# Shaping a nanobody against a PhoU domain-containing protein

The target is a PhoU domain-containing protein from Dictyobacter.

Target sequence, possibly a single domain: MAGSQVAVLRQQIESICFSMNRGLSGLASGTARHTFIVHKHMELQSAQEQLAHVIGDEKSIVTMCEIYERSVVDG

Starting nanobody, numbered sequentially rather than by an antibody scheme: EVQLVESGGGLVQAGGSLRLSCAASGRTPIPFAMGWFRQAPGKERTFVARISRLGLLIYYADSVKGRFTISRDNAKNTVYLQMNSLKPEDTAIYYCAAADFPGGRDEMDYWGQGTQVTVSS

A model of the two together, with the target as the first chain:
């Protein structure tokens, strides 16, 4: 049960990071970029907090950062 | 809330080296990114270097590539800037900055008070 829940949350974080990377590279500065950044930050924070309930605060933050940084490197 | 305190600035002769430190304090977690900016008298603050939380993403301004190295020690919540082959043009107030949110190199949420670096010819 917990392993499946972690896998789902990791996949959600991966999807958010992928969308963020593609969206940020396509947007100029301005209101649209700001709105996109704010919305993606809220989505990412929500998913990270859900993951934290399962694996704890520190591990969830490290996991999120790893997924994000790798998504930029691999993109 | 994150507080940033820089140290290590000073006066150095051209060709010399300095190492700046920036300690982050306040509530955990450690910021997504930390970096350095600088501002010479009468000029705009400009980007110097940025490092991501895990260190997989490192960026430098073209003017400092090969001379400056950014690093971080997450156990100490500290970022460093090793400055080698310093030039008079590097004279500026150096600011530490941090971001809570993934974004571009210039998108920072917290700023330190700055530390003066003066490079004499």
């Amino acid at each position: 049960m917990a392993g499946s829940q972690v896998a789902v949350l990791r996949q959600q974080i991966e999807s958010i990071c992928f969308s963020m990377n593609r969206g940020l590279s396509g947007l100029a500065s301005g209101t649209a970029r700001h709105t996109f950044i704010v919305h993606k930050h809220m989505e990412l924070q929500s998913a990270q907090e859900q993951l934290a309930h399962v694996i704890g605060d520190e591990k969830s933050i490290v996991t999120m950062c790893e997924i994000y940084e790798r998504s930029v490197v691999d993109g | 809330e994150v507080q940033l305190v820089e140290s290590g600035g000073g006066l150095v002769q051209a060709g010399g080296s300095l190492r700046l430190s920036c300690a982050a304090s306040g509530r955990t977690p450690i910021p997504f990114a930390m970096g350095w900016f600088r501002q010479a008298p009468g000029k705009e603050r400009t980007f110097v270097a940025r490092i991501s939380r895990l260190g997989l993403l490192i960026y430098y301004a073209d003017s400092v590539k090969g001379r400056f190295t950014i690093s971080r020690d997450n156990a100490k919540n500290t970022v460093y800037l090793q400055m080698n082959s310093l030039k008079p043009e590097d004279t500026a107030i150096y600011y530490c900055a941090a971001a809570d949110f993934p974004g571009g190199r210039d998108e920072m949420d917290y700023w330190g008070q700055g530390t003066q670096v003066t490079v004499s010819s």

All structures and binding outcomes described here are computed predictions, not measurements.

## CDR2 and the facing helix

What happens when the binder takes two changes, leucine 54 to asparagine and phenylalanine 101 to glycine?

Prediction: The mutant underperforms the starting design in silico, so that design remains the baseline. Leu54 lies against target Cys65, Glu66 and Glu69, and Phe101 against target His41, but the mutant cannot be placed reliably. Losing nonpolar surface in both CDR2 and CDR3 may be responsible.

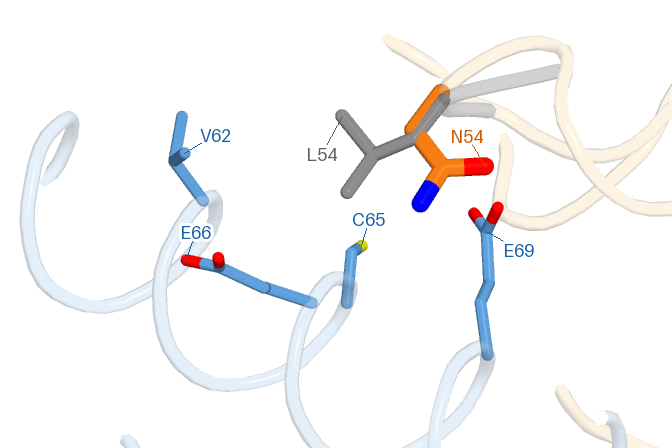
Leucine 54 to asparagine on the earlier pose, with the old side chain gray, the new one orange and target Val62, Cys65, Glu66 and Glu69 blue. Only one of the repeated predictions is pictured each time, with dashes for its possible hydrogen bonds; the description keeps to bonds found in a majority of the models.

How does the binder fare with arginine 53 to histidine?

Prediction: Predicted binding is reduced, and the change is dropped. Arg53 rests on target Ile61 and Cys65 while its backbone hydrogen-bonds to Glu69. The mutant has no dependable placement, perhaps because the short histidine covers less of that nonpolar patch.

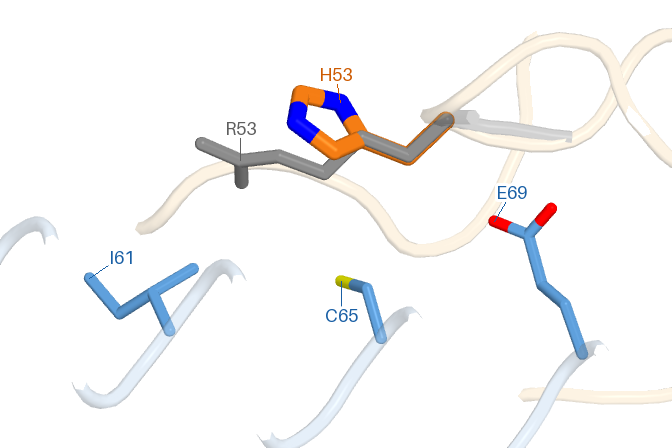
Arginine 53 to histidine, overlaid on the earlier pose near target Ile61, Cys65 and Glu69.

And with arginine 53 to tyrosine?

Prediction: This mutant is expected to be a stronger binder and becomes the baseline. Tyr53 keeps the backbone bond to target Glu69 and the contact with Cys65, and meets Val62 in place of Ile61. Its ring plausibly fits these nonpolar side chains better than a flexible, charged arginine does.

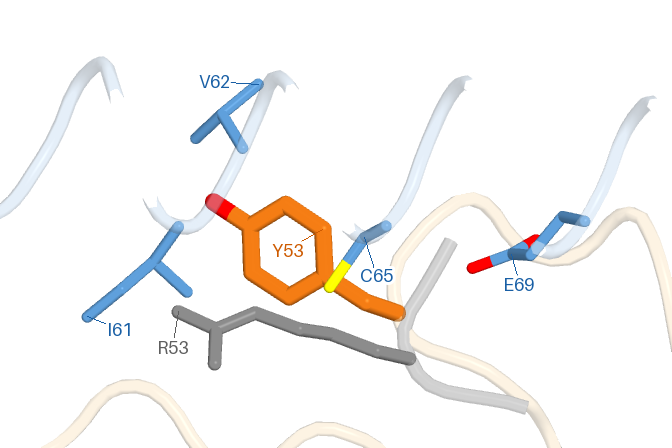
Arginine 53 to tyrosine beside target Ile61, Val62, Cys65 and Glu69.

What follows from leucine 54 to phenylalanine together with glutamate 107 to aspartate?

Prediction: The pair is expected to reduce affinity and is not kept. In the baseline, binder Leu54 contacts target Glu66 and Glu69, while binder Glu107 only grazes target Arg33. The mutant's position is uncertain. A rigid ring may crowd the helix, though the shorter acid could also contribute.

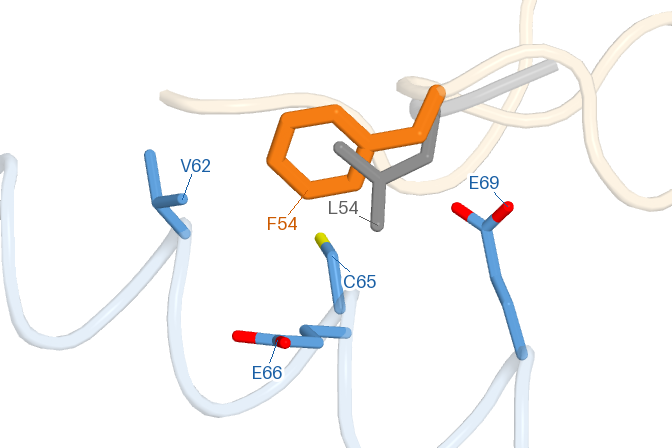
Leucine 54 to phenylalanine on the earlier pose, with target Val62, Cys65, Glu66 and Glu69.

What does tyrosine 53 to tryptophan do?

Prediction: By the model, the mutant is less likely to bind, so Tyr53 stays. Tyrosine sits against target Val62 and Cys65, whereas tryptophan yields no convincing complex. An aromatic ring alone seems insufficient, and the larger indole may not fit.

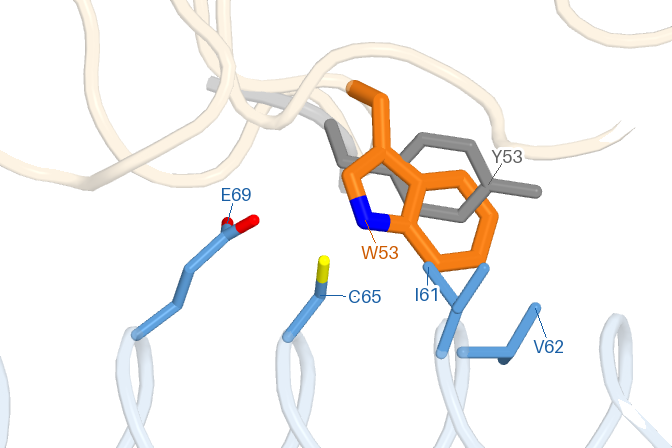
Tyrosine 53 to tryptophan on the earlier pose, near target Ile61, Val62, Cys65 and Glu69.

How do leucine 56 to isoleucine and phenylalanine 101 to arginine compare with the baseline?

Prediction: Together they underperform in silico, and neither is retained. Binder Leu56 meets target Glu69 and bonds to it through the backbone, and binder Phe101 leans on target His41 and Gln45. No reliable mutant contacts emerge. Branching near the CDR2 backbone, or trading a ring for a charge, could be the cost.

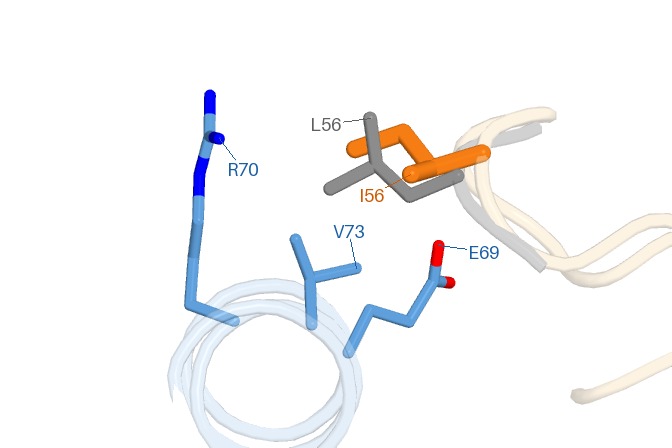
Leucine 56 to isoleucine on the earlier pose, beside target Glu69, Arg70 and Val73.

What is the effect of serine 52 to isoleucine with leucine 57 to glutamine?

Prediction: Predicted binding is greatly reduced, and the baseline stands. Binder Ser52 hydrogen-bonds to target Glu69, and binder Leu57 covers target Tyr68, Glu69 and Val72. Isoleucine has no hydroxyl and glutamine brings polarity to a largely hydrophobic patch, so either may explain why the mutant finds no clear position.

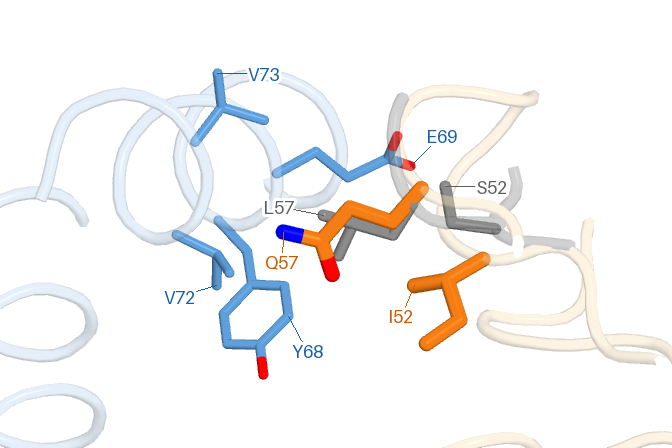
Serine 52 to isoleucine and leucine 57 to glutamine on the earlier pose, with target Tyr68, Glu69, Val72 and Val73.

What about phenylalanine 32 to tryptophan with serine 52 to histidine?

Prediction: The mutant is expected to be a much weaker binder and is set aside. In the baseline, binder Phe32 touches target Cys65 and Tyr68, and binder Ser52 bonds to target Glu69. Both replacements are bulkier, which suggests crowding, but the complex is too uncertain to show it.

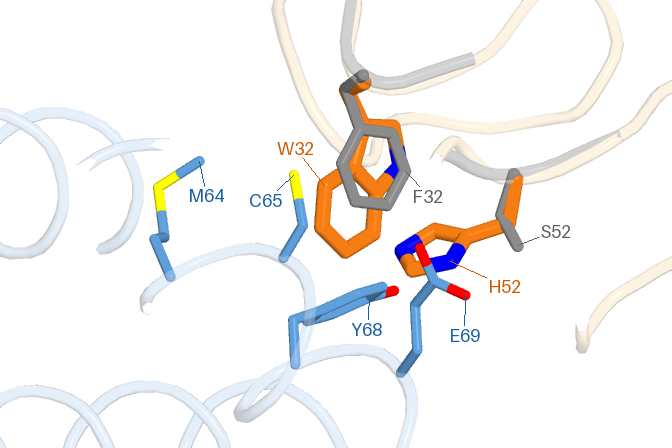
Phenylalanine 32 to tryptophan and serine 52 to histidine on the earlier pose, near target Met64, Cys65, Tyr68 and Glu69.

## The tip of CDR2

How does the binder respond to leucine 54 to isoleucine alone?

Prediction: It is far less likely to bind, by the model, and leucine is retained. Leu54 contacts target Glu66 and Glu69, with a backbone bond to the latter, but the mutant settles into no trustworthy arrangement. Since the two residues match in size and are both hydrophobic, branching next to the backbone is the likely difficulty.

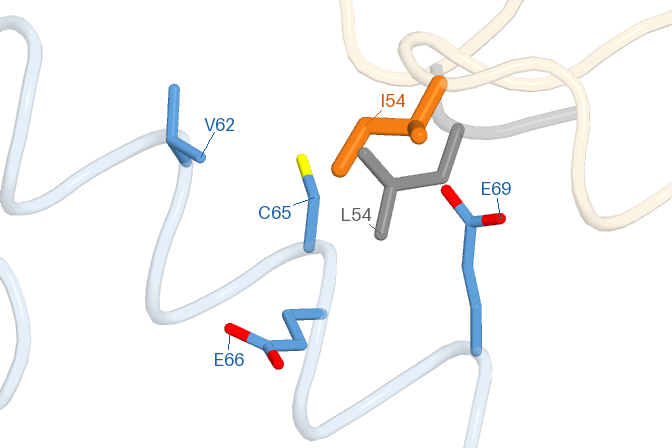
Leucine 54 to isoleucine on the earlier pose, with target Val62, Cys65, Glu66 and Glu69.

What comes of glycine 55 to leucine?

Prediction: The change is expected to reduce affinity sharply and is discarded. Binder Gly55 only brushes target Glu69 and the mutant cannot be placed with confidence, so contacts explain little. Glycine may allow a turn that other residues adopt less easily.

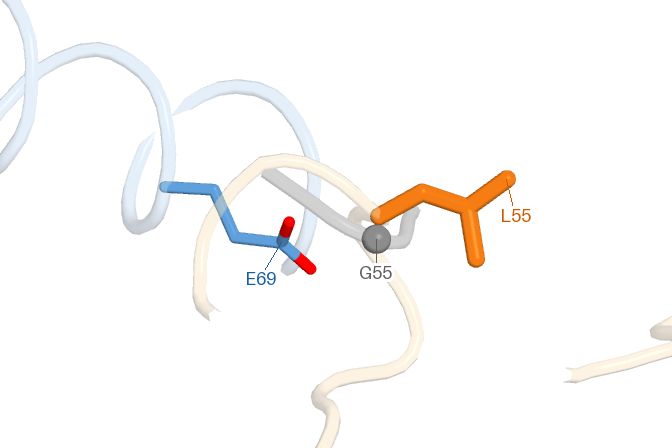
Glycine 55 to leucine, overlaid on the earlier pose beside target Glu69.

What if glycine 55 to arginine is paired with leucine 56 to lysine?

Prediction: Predicted binding is reduced, leaving the baseline as it is. Binder Arg55 still only skims target Glu69, and Lys56 keeps leucine's contact and backbone bond with it. These similar contacts do not account for the decline. Neither positive charge gains a salt bridge, and losing glycine may again matter.

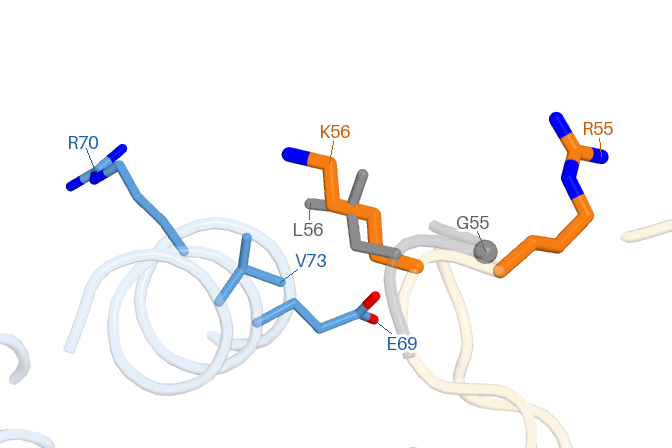
Glycine 55 to arginine and leucine 56 to lysine near target Glu69, Arg70 and Val73.

## CDR1 and the stretch from target Asp57 to Cys65

How do threonine 28 to arginine and isoleucine 30 to phenylalanine affect the binder?

Prediction: The mutant outperforms the baseline in silico, and both changes carry forward. Thr28 has no steady partner, whereas Arg28 forms a salt bridge with target Asp57. Ile30 lightly touches target Glu58 and Ile61, while Phe30 makes no lasting contact. Elsewhere, binder Tyr53 loses target Val62, and binder Pro102 loses target Leu44 and its backbone bond to His41. The charge pair may outweigh those losses, but neither change is tested alone.

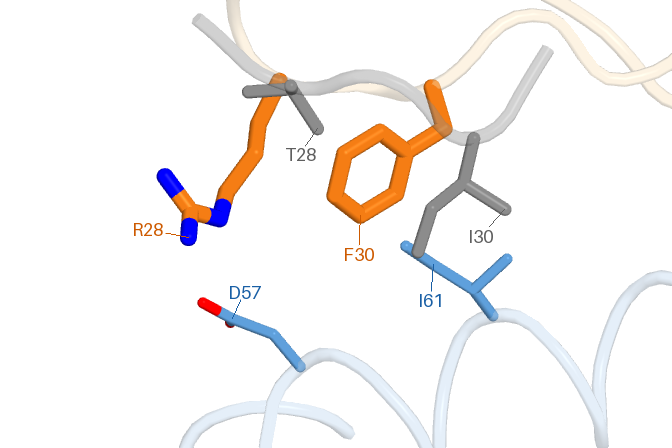
Threonine 28 to arginine and isoleucine 30 to phenylalanine near target Asp57 and Ile61, with the old binder laid onto the new pose.

What results from phenylalanine 32 to alanine with leucine 54 to glutamine?

Prediction: Predicted binding is improved, making this the baseline. Binder Ala32 only grazes target Met64 and Cys65, where Phe32 sits firmly. Binder Gln54 preserves leucine's contacts with target Cys65, Glu66 and Glu69, including the backbone bond. Binder Phe30 now reaches target Asp57 and Glu58, and Tyr53 regains target Val62. Removing the ring may let the loops settle closer, although glutamine could also suit its acidic neighbours.

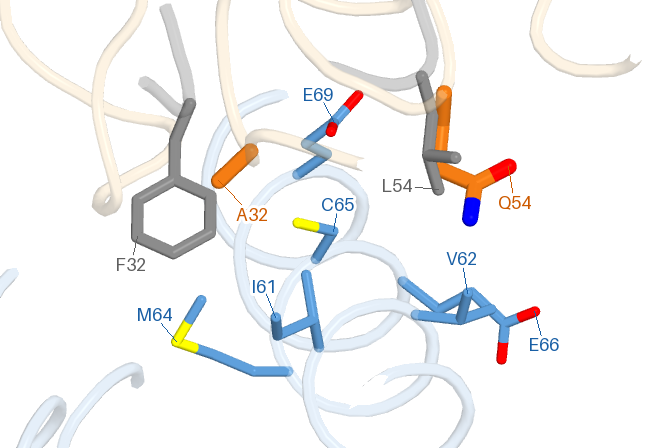
Phenylalanine 32 to alanine and leucine 54 to glutamine among target Ile61, Val62, Met64, Cys65, Glu66 and Glu69.

## CDR2 and CDR3 around target Tyr68

What happens with serine 52 to tyrosine and proline 102 to arginine?

Prediction: The mutant greatly underperforms in silico and is dropped. Binder Ser52 bonds to target Glu69, and binder Pro102 nestles against target Met64, Cys65 and Tyr68. With large side chains replacing both compact ones, no credible complex forms, possibly for lack of room.

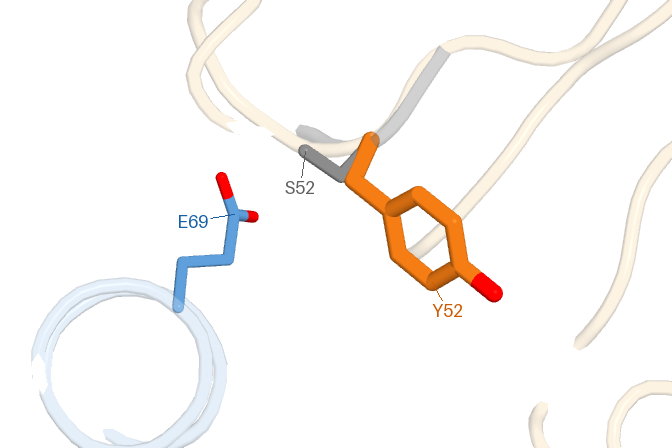
Serine 52 to tyrosine, overlaid on the earlier pose beside target Glu69.

Where does tyrosine 53 to serine leave the binder?

Prediction: A much weaker binder is expected, so tyrosine remains. Its ring covers target Val62 and Cys65, and without it the placement becomes unreliable. Serine could still offer a backbone bond to target Glu69, which suggests that the side chain's coverage matters in its own right.

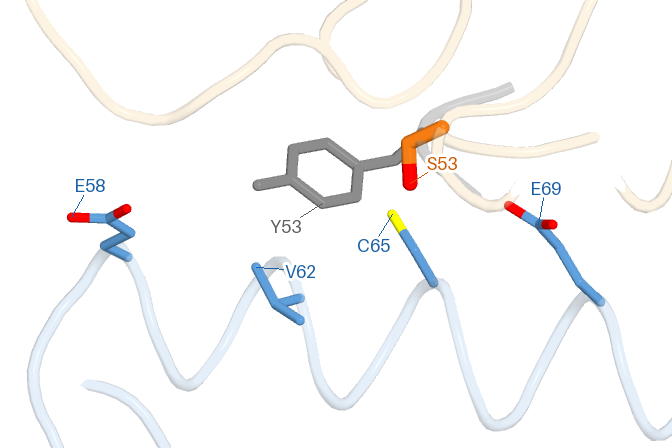
Tyrosine 53 to serine with target Glu58, Val62, Cys65 and Glu69.

How does the combination of leucine 57 to aspartate and glutamate 107 to aspartate fare?

Prediction: By the model, binding is far less likely, and neither change is kept. Binder Leu57 lies across target Tyr68, Glu69 and Val72, while binder Glu107 scarcely reaches target His41. The mutant's contacts are unresolved. An acid at 57 could both sacrifice hydrophobic contact and repel Glu69, though its share is not isolated.

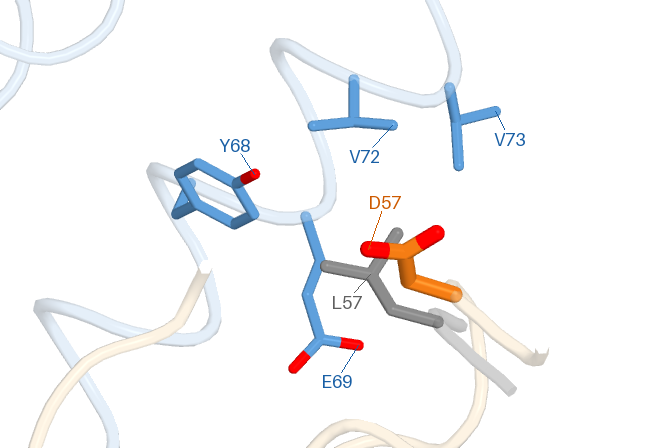
Leucine 57 to aspartate beside target Tyr68, Glu69, Val72 and Val73.

What is the effect of phenylalanine 101 to tyrosine?

Prediction: The change is expected to enhance affinity and joins the baseline. Phe101 contacts target His41, Leu44 and Tyr68. Tyr101 keeps His41 and Leu44, leaves Tyr68, and adds Gln45, Met64 and Gln48, hydrogen-bonding to the last. Binder Pro102 recovers target Leu44 and its backbone bond to His41, and binder Glu107 bonds to target His34. In exchange, binder Gln54 and Pro102 lose target Cys65, and Gly55 loses a backbone bond to target Glu69. The added hydroxyl appears to anchor CDR3 on the helix bearing Gln48.

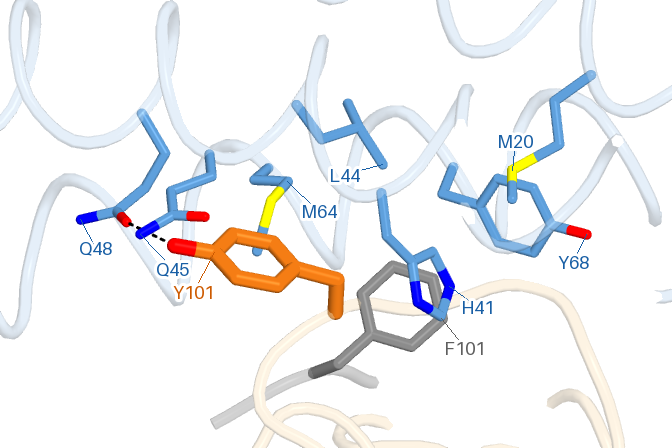
Phenylalanine 101 to tyrosine among target Met20, His41, Leu44, Gln45, Gln48, Met64 and Tyr68.

## Along the helix from target Asp57 to Val73

What follows from arginine 28 to isoleucine with alanine 32 to proline?

Prediction: Predicted binding is reduced, and the baseline holds. Binder Ile28 touches target Asp57 as Arg28 does, but without a complementary charge. Binder Pro32 makes fuller contact than alanine, meeting target Ile61, Met64 and Cys65. However, binder Tyr101 loses target Leu44 and Gln48, hydrogen bond included, so extra contact in CDR1 may come at CDR3's expense.

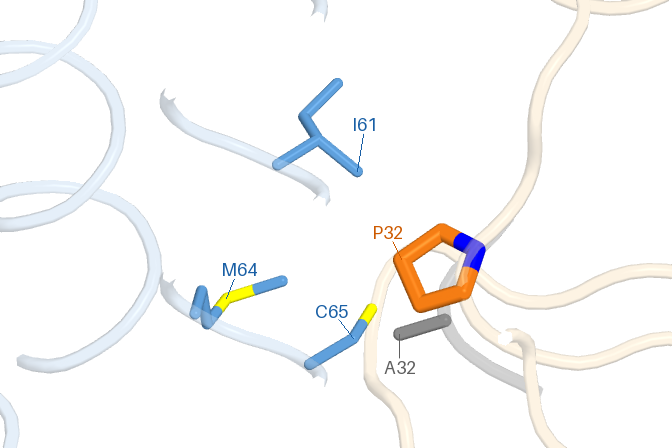
Alanine 32 to proline beside target Ile61, Met64 and Cys65.

What does leucine 56 to histidine do?

Prediction: Predicted binding is essentially unchanged, and leucine stays. Binder His56 keeps the contact and backbone bond with target Glu69 but lacks leucine's contact with Val73. This suggests that the backbone matters more here than that hydrophobic contact.

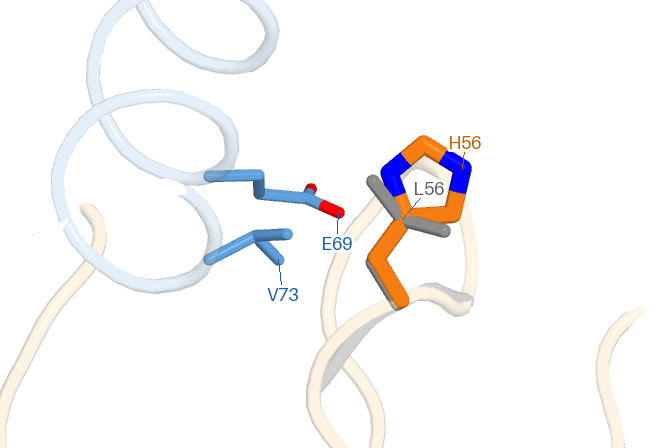
Leucine 56 to histidine near target Glu69 and Val73.

## The whole interface

The best design carries Arg28, Phe30, Ala32, Tyr53, Gln54 and Tyr101. Its interface is modelled with confidence, and predicted binding is greatly improved over the start.

Final sequence: EVQLVESGGGLVQAGGSLRLSCAASGRRPFPAAMGWFRQAPGKERTFVARISYQGLLIYYADSVKGRFTISRDNAKNTVYLQMNSLKPEDTAIYYCAAADYPGGRDEMDYWGQGTQVTVSS

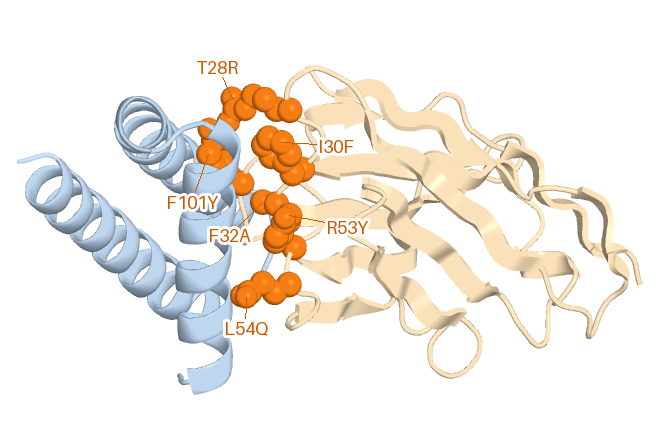
The final complex, with the target pale blue, the binder pale orange and side chains that differ from the start as orange spheres.

The predictions favor a CDR2 that holds target Glu69 through Ser52 and the backbone of binder positions 53, 54 and 56. Tyrosine at 53 suits target Val62 and Cys65 better than arginine, histidine, tryptophan or serine. Position 54 accommodates leucine or glutamine, 55 does best as glycine, and 56 accepts leucine or histidine. Leucine at 57 provides hydrophobic cover for target Tyr68 and Val72.

In CDR3, they favor Tyr101 reaching target Gln48, with compact Pro102 against target Leu44, Met64 and Tyr68. The backbones of binder Pro102 and Gly103 bond to target His41, and binder Glu107 bonds to target His34. In CDR1, they favor positive charge near target Asp57, where binder Arg27 makes the final salt bridge with Arg28 alongside. Phe30 over target Glu58 and Ile61 and a small residue at 32 complete that loop, although the CDR1 evidence comes entirely from paired changes.

The clearest changes to avoid in the binder are isoleucine at 54, leucine at 55 and serine at 53. Bulky residues at 52 and polar or acidic ones at 57 also accompany large predicted losses, though always alongside another change.